# Substitutions in a minibinder against a putative pterin-4-alpha-carbinolamine dehydratase

The target was a putative pterin-4-alpha-carbinolamine dehydratase from Planctomycetota.

Target sequence: MAKKPTRPAAGSGPSKAAAAPSAPTSAGGNHAPVISDAEIETRLTTMPEWGHVGEALQRTFIFPDFVKAMTFVDRVAEEAEKAQHHPDILIRYNKVTMTLSTHDSGGITQKDFDLAQAMDRLA

Starting binder: GFEVIQLSDTTFRVTYKGKSPLIEFTLNAKNPKYPIEISVENGFVKIKAGKKKYTYNMKAFKNQTIDVQ

All structures were computer models, and every effect on binding was predicted from their interfaces rather than measured.

## Q64R

Binder Q64 sat in a loop, with no stable target contact. The arginine mutant outperformed the starting design in silico and became the parent. R64 grazed target P48 and E49, the binder shifted, and its N57 gained a hydrogen bond to the backbone of target L44. A longer, positive side chain may have suited this loop, with its acidic glutamate.

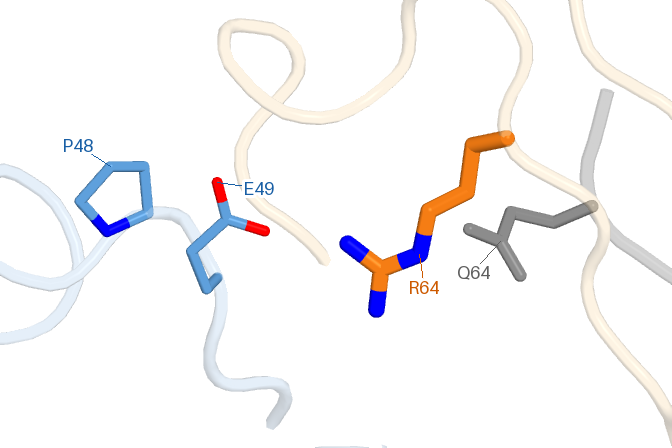
Q64R beside target P48 and E49, with the old side chain gray, the new one orange and target residues blue. These views use one predicted model apiece and draw its polar contacts as dashes; a bond that most other predictions lack is treated as absent in the text.

## V4I + P21V + K30R

Binder V4, in strand 1, and loop residues P21 and K30 had no lasting target contacts. The mutant underperformed the parent severely in silico and was dropped. It could not be placed reliably on the target. Losing a loop-stiffening proline might have disturbed the fold, but the three effects were not separated.

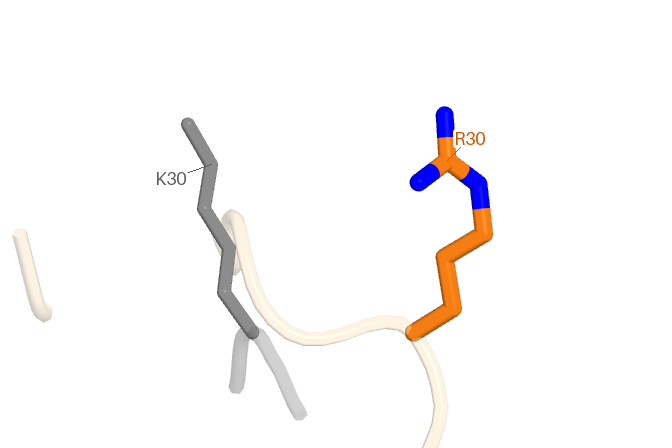
K30R, overlaid on the parent's placement, with no target residue near enough to draw.

## F44M + K53R

Binder F44, in strand 5, lay against target helix residues E41, L44 and T45, while K53, in strand 6, shared a backbone hydrogen bond with target G54. The pair underperformed in silico and was not kept. Both new residues retained those contacts. Flexible methionine may have covered the helix less well than a flat ring, although K53R could also have been responsible.

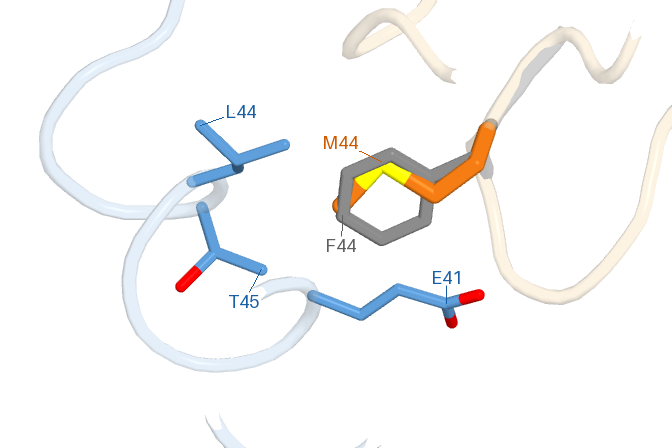
F44M with target E41, L44 and T45.

## I38L

Binder I38, in strand 4, had no consistent target partner. The mutant performed about like the parent in silico, so the parent stayed. Leucine found no partner either, consistent with a mild exchange between similar hydrophobic residues.

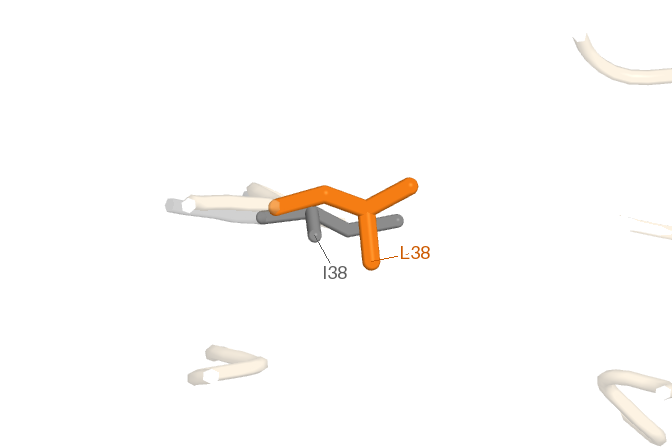
I38L, with no target residue within drawing range.

## V4I + K30R + N57S

Binder N57, in strand 6, hydrogen-bonded to the backbone of target L44 and rested on target P48; V4 and K30 engaged nothing steadily. In silico, the mutant outperformed the parent and replaced it.

S57 kept the proline contact without the hydrogen bond. Binder R64 now bonded to the backbone of target P48, and binder K59 met target T45, while binder F44 lost target L44. R30 approached the similarly charged target R92, hardly an obvious benefit. The smaller serine may have let the adjoining loop settle. Since V4I and K30R were tolerated here, P21V became the likeliest cause of the earlier loss.

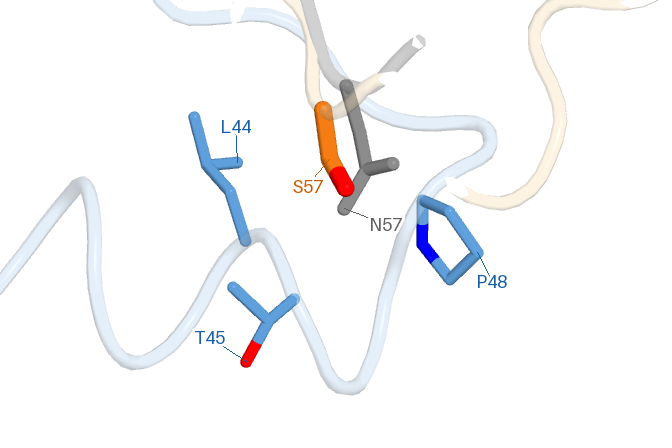
N57S with target L44, T45 and P48.

## A29T + I38L + A60G

Binder loop residue A60 rested on target P48, whereas A29, in strand 3, and I38 lacked stable contacts. The combination outperformed the parent in silico and was carried forward. None of the new residues held a target contact, but the binder moved and its Y56 reached target W50. As I38L alone had been neutral, A29T or a more pliable glycine loop seemed the likelier contributor.

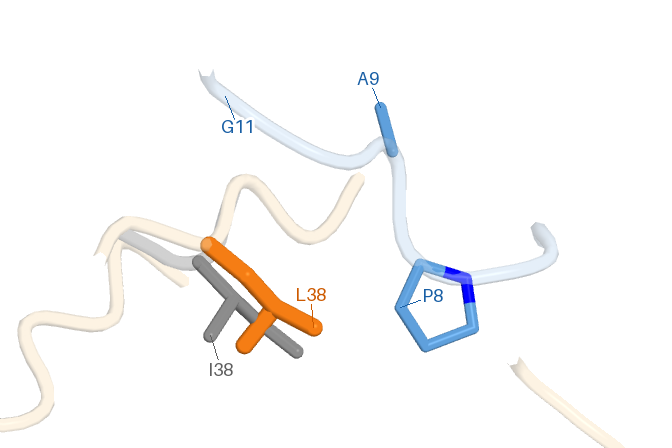
I38L with target P8, A9 and G11, the old binder overlaid on the new placement.

## K52F

Binder K52, in strand 6, leaned on target V53. Phenylalanine underperformed in silico, and lysine was retained. F52 lost the valine contact, suggesting that a rigid ring fitted less readily than lysine's flexible hydrocarbon stem, despite being more hydrophobic.

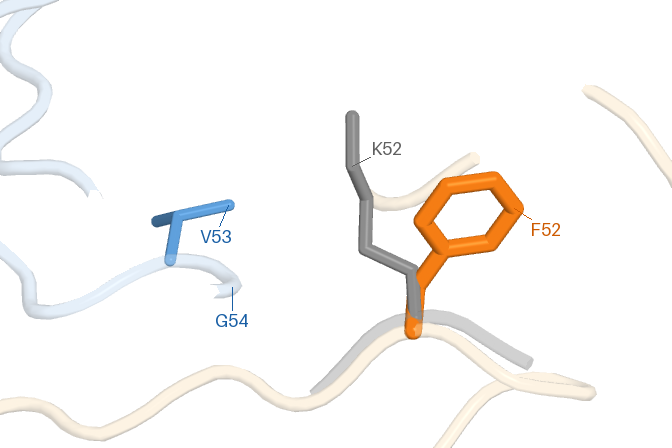
K52F with target V53 and G54.

## I4P + K59R + R64K

Binder R64 hydrogen-bonded to the backbone of target P48, loop residue K59 brushed target T45 and P48, and I4 had no regular partner. This mutant underperformed in silico and was set aside. The binder shifted; R59 kept its light contacts, but K64 only skimmed target P48 and E49. Lysine may have lacked the reach and geometry for arginine's hydrogen bond, and proline, having no backbone NH, could have disrupted strand 1.

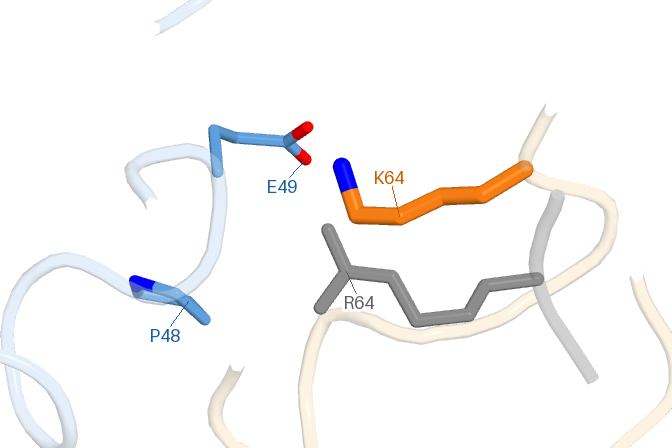
R64K with target P48 and E49.

## N28R + K52I

Binder N28, in strand 3, made no persistent contact, and K52 still lay against target V53. Together the substitutions outperformed the parent in silico, and both were adopted. I52 lightly touched target V53 and G54, while R28 sat near another positive residue, target K95. These contacts did not explain the gain. Isoleucine is compact and favors strands, so it may have fitted where phenylalanine had not.

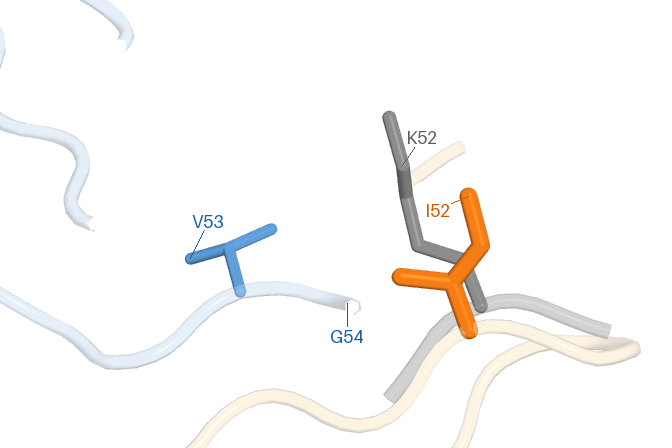
K52I with target V53 and G54.

## Y34Q + V45I

Binder loop residue Y34 grazed target T6; V45, in strand 5, had no stable target contact. The mutant became the parent after outperforming it in silico. Contacts at both positions were unchanged and offered no explanation. Better packing within the binder by the larger isoleucine was one possibility.

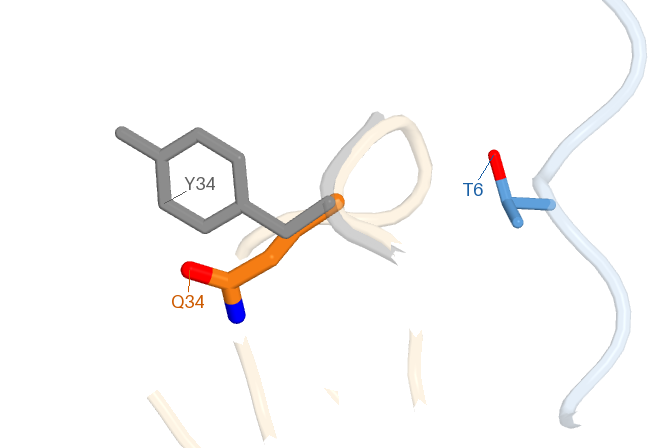
Y34Q with target T6.

## T55Y

Binder T55, in strand 6, touched target E41 and paired its backbone with that of target H52. Tyrosine underperformed by a wide margin in silico and was rejected.

The binder moved to a different surface. Y55 lay against target V73, I89 and I91 and formed a backbone hydrogen bond with I89. Binder F44 left target E41 for A77, H86 and P87. The original site probably could not accommodate a bulky ring in place of the small, strand-favoring threonine, and the new hydrophobic contacts did not compensate.

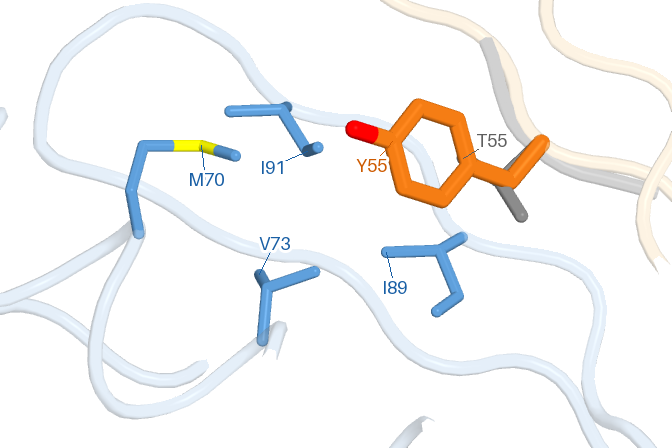
T55Y with target M70, V73, I89 and I91, the old binder overlaid on the new placement.

## F12S

Binder F12, in strand 2, pressed against R7 and P8 near the target's N-terminus. Serine outperformed it in silico and was kept. S12 held no target contact, and as the binder shifted, its F2 lost target A10 and its I4 lost both packing and a backbone hydrogen bond with target R7. This target segment, rich in proline, alanine and glycine, was probably flexible, so holding it may have cost more than it returned.

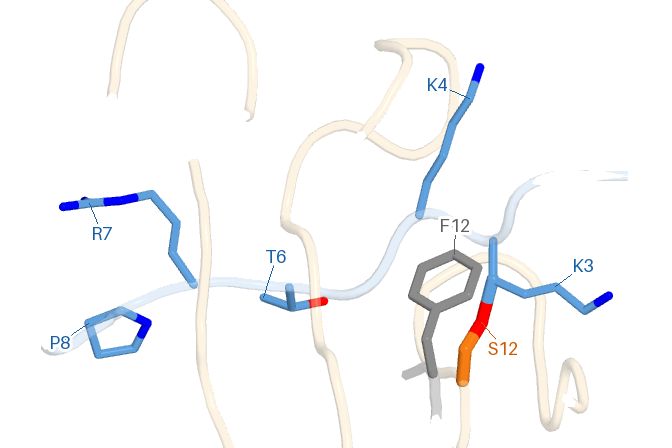
F12S with target K3, K4, T6, R7 and P8.

## K33Q + Y54A

Binder Y54, in strand 6, covered target V53, while loop residue K33 had no lasting partner. In silico the mutant underperformed heavily, leaving the parent in place. A54 still touched the valine, and the shifted binder brought its T55 against target E41. A methyl group buries much less surface than an aromatic ring, making Y54A the likelier cause, though it was not tested alone.

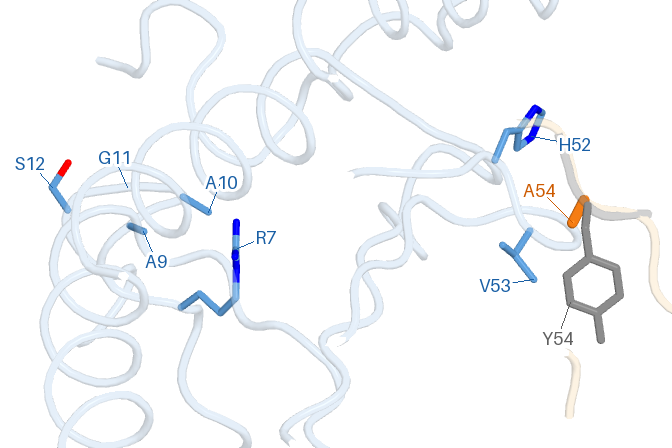
Y54A with target R7, A9, A10, G11, S12, H52 and V53.

## S12A + L27F

Neither binder S12 nor L27, in strand 3, contacted the target consistently. The pair greatly underperformed the parent in silico and was discarded. The new residues also lacked partners, although the binder moved, bringing its S57 onto target P48 and its K59 onto target T45. Those contacts did not account for the loss; phenylalanine might have crowded the binder's own fold.

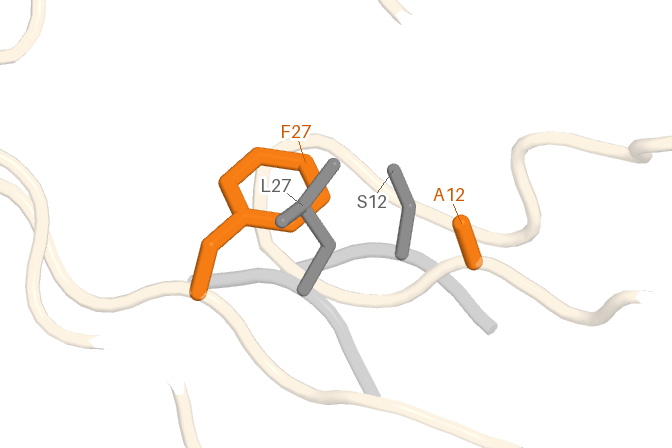
S12A and L27F, the old binder overlaid on the new placement, with no target residue near enough to draw.

## I4V + Q6P + T29S

Binder I4 and Q6, in strand 1, and T29 were all without stable target contacts. The mutant roughly matched the parent in silico and was not adopted. The binder shifted, but none of these positions gained a partner. This region appeared fairly tolerant, even of a proline.

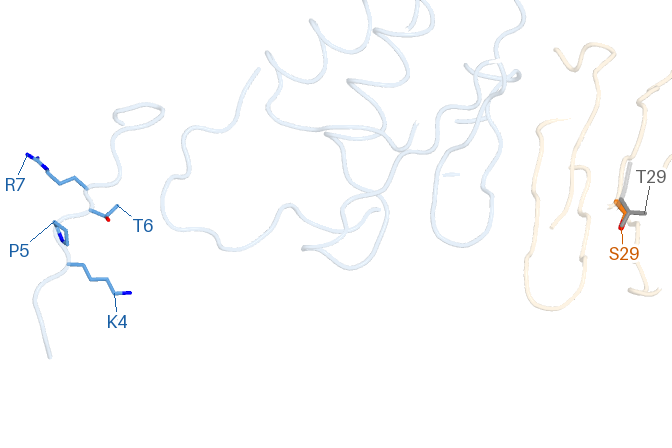
T29S with target K4, P5, T6 and R7.

## N31W + Y56Q + V68I

Binder Y56, in strand 6, lay over target G51; loop residue N31 and V68, in strand 7, had no firm contacts. The parent was retained, as the mutant underperformed it sharply in silico.

Q56 hydrogen-bonded to the backbone of target P48, I68 brushed target Q58, and W31 found no partner. In the shifted complex, binder Y54 took over target G51, and binder S57 moved from target L44 to P48. Glycine leaves a strand's backbone exposed, and a flat ring probably covered it better than glutamine could, though the other substitutions may have contributed.

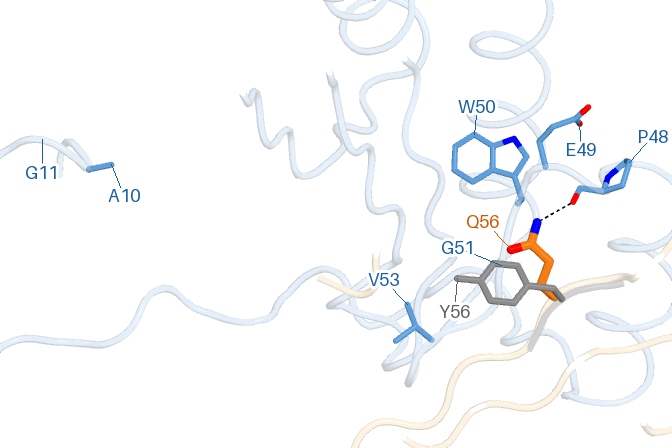
Y56Q with target A10, G11, P48, E49, W50, G51 and V53.

## K19R + T29D

Binder loop residue K19 and strand residue T29 had no regular target partners. This mutant underperformed in silico and was dropped. The binder moved without either position gaining a contact, so the cause was unclear. Aspartate suits strands poorly and might have weakened strand 3.

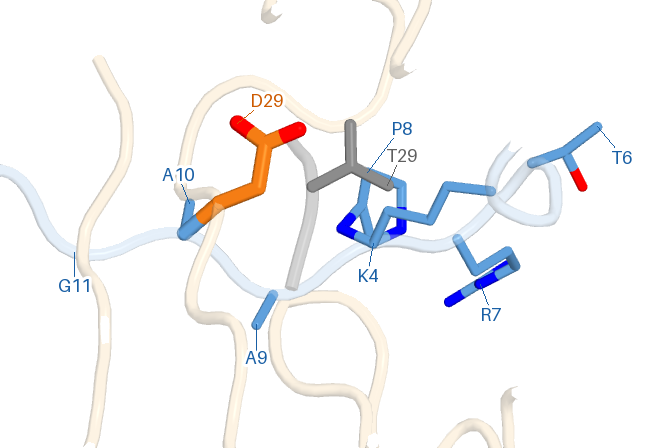
T29D with target K4, T6, R7, P8, A9, A10 and G11.

## S12F + L27F + Q34Y

Binder S12, L27 and Q34 held no stable contacts in the parent, and two of these substitutions restored starting residues. The mutant underperformed markedly in silico and was not kept. No new residue engaged the target, though a shift put binder R64 against target E49. L27F had now appeared in two large losses and was a reasonable suspect, but undoing the favorable F12S probably mattered too.

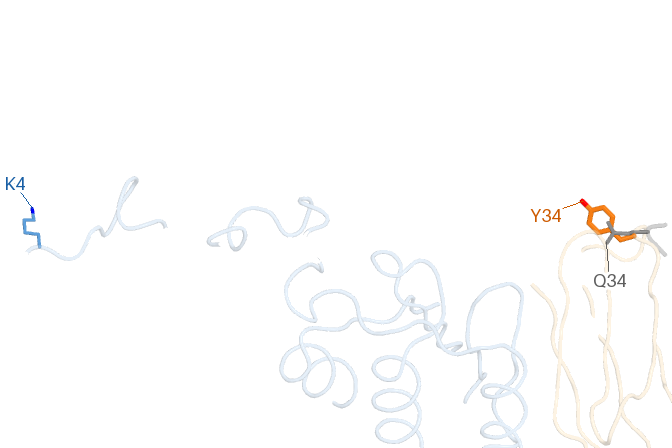
Q34Y with target K4.

## G60Y + Q69Y

Binder G60 skimmed target P48, and the C-terminal Q69 had no steady partner. The double tyrosine mutant underperformed substantially in silico, and the parent stood. Y60 and binder S57 both rested on target P48, binder R64 met target E49, and Y69 stayed unengaged. A large ring at position 60 may have pushed the binder into a poorer placement despite the added contacts, although Q69Y was not excluded.

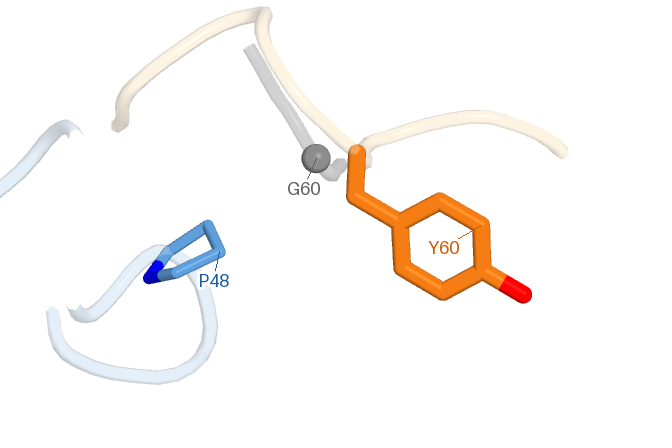
G60Y with target P48.

## The final design and what the target favored

The best design was the parent established by F12S, which far outperformed the start in silico. It carried V4I + F12S + N28R + A29T + K30R + Y34Q + I38L + V45I + K52I + N57S + A60G + Q64R.

Final binder: GFEIIQLSDTTSRVTYKGKSPLIEFTLRTRNPKQPIELSVENGFIKIKAGKIKYTYSMKGFKNRTIDVQ

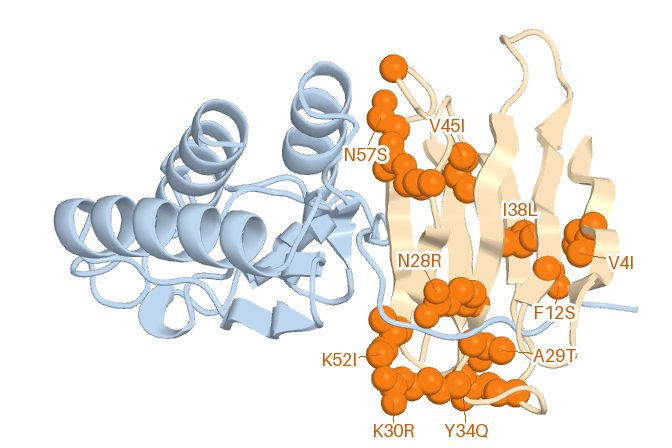
The final complex, with the target pale blue, the binder pale orange and side chains that differ from the start as orange spheres.

The predictions favored a binder strand paired with the target's, through backbone hydrogen bonds from binder K53 and T55 to target G54 and H52. Position 55 did far better with compact threonine than with tyrosine, and position 52 accepted lysine or isoleucine more readily than phenylalanine. Aromatic rings at binder 54 and 56, over target V53 and G51, appeared important, though that evidence came from combined substitutions.

At the target helix, the favored design placed binder F44 on target E41 and T45, a small S57 on target L44, and K46, never varied, in a salt bridge with target E41. At the target loop, the predictions preferred arginine at binder 64, bonded to the backbone of target P48, and probably a small residue at binder 60. Binder R28 and R30 were tolerated near target K95 and R92, without evidence that like charges helped.

The predictions argued against bulky rings at binder 12, 52 and 55, and less certainly against rings at 27 and 60 or replacing binder P21. Extra contacts did not reliably improve predicted binding, and giving up those with the target's N-terminal segment accompanied a gain.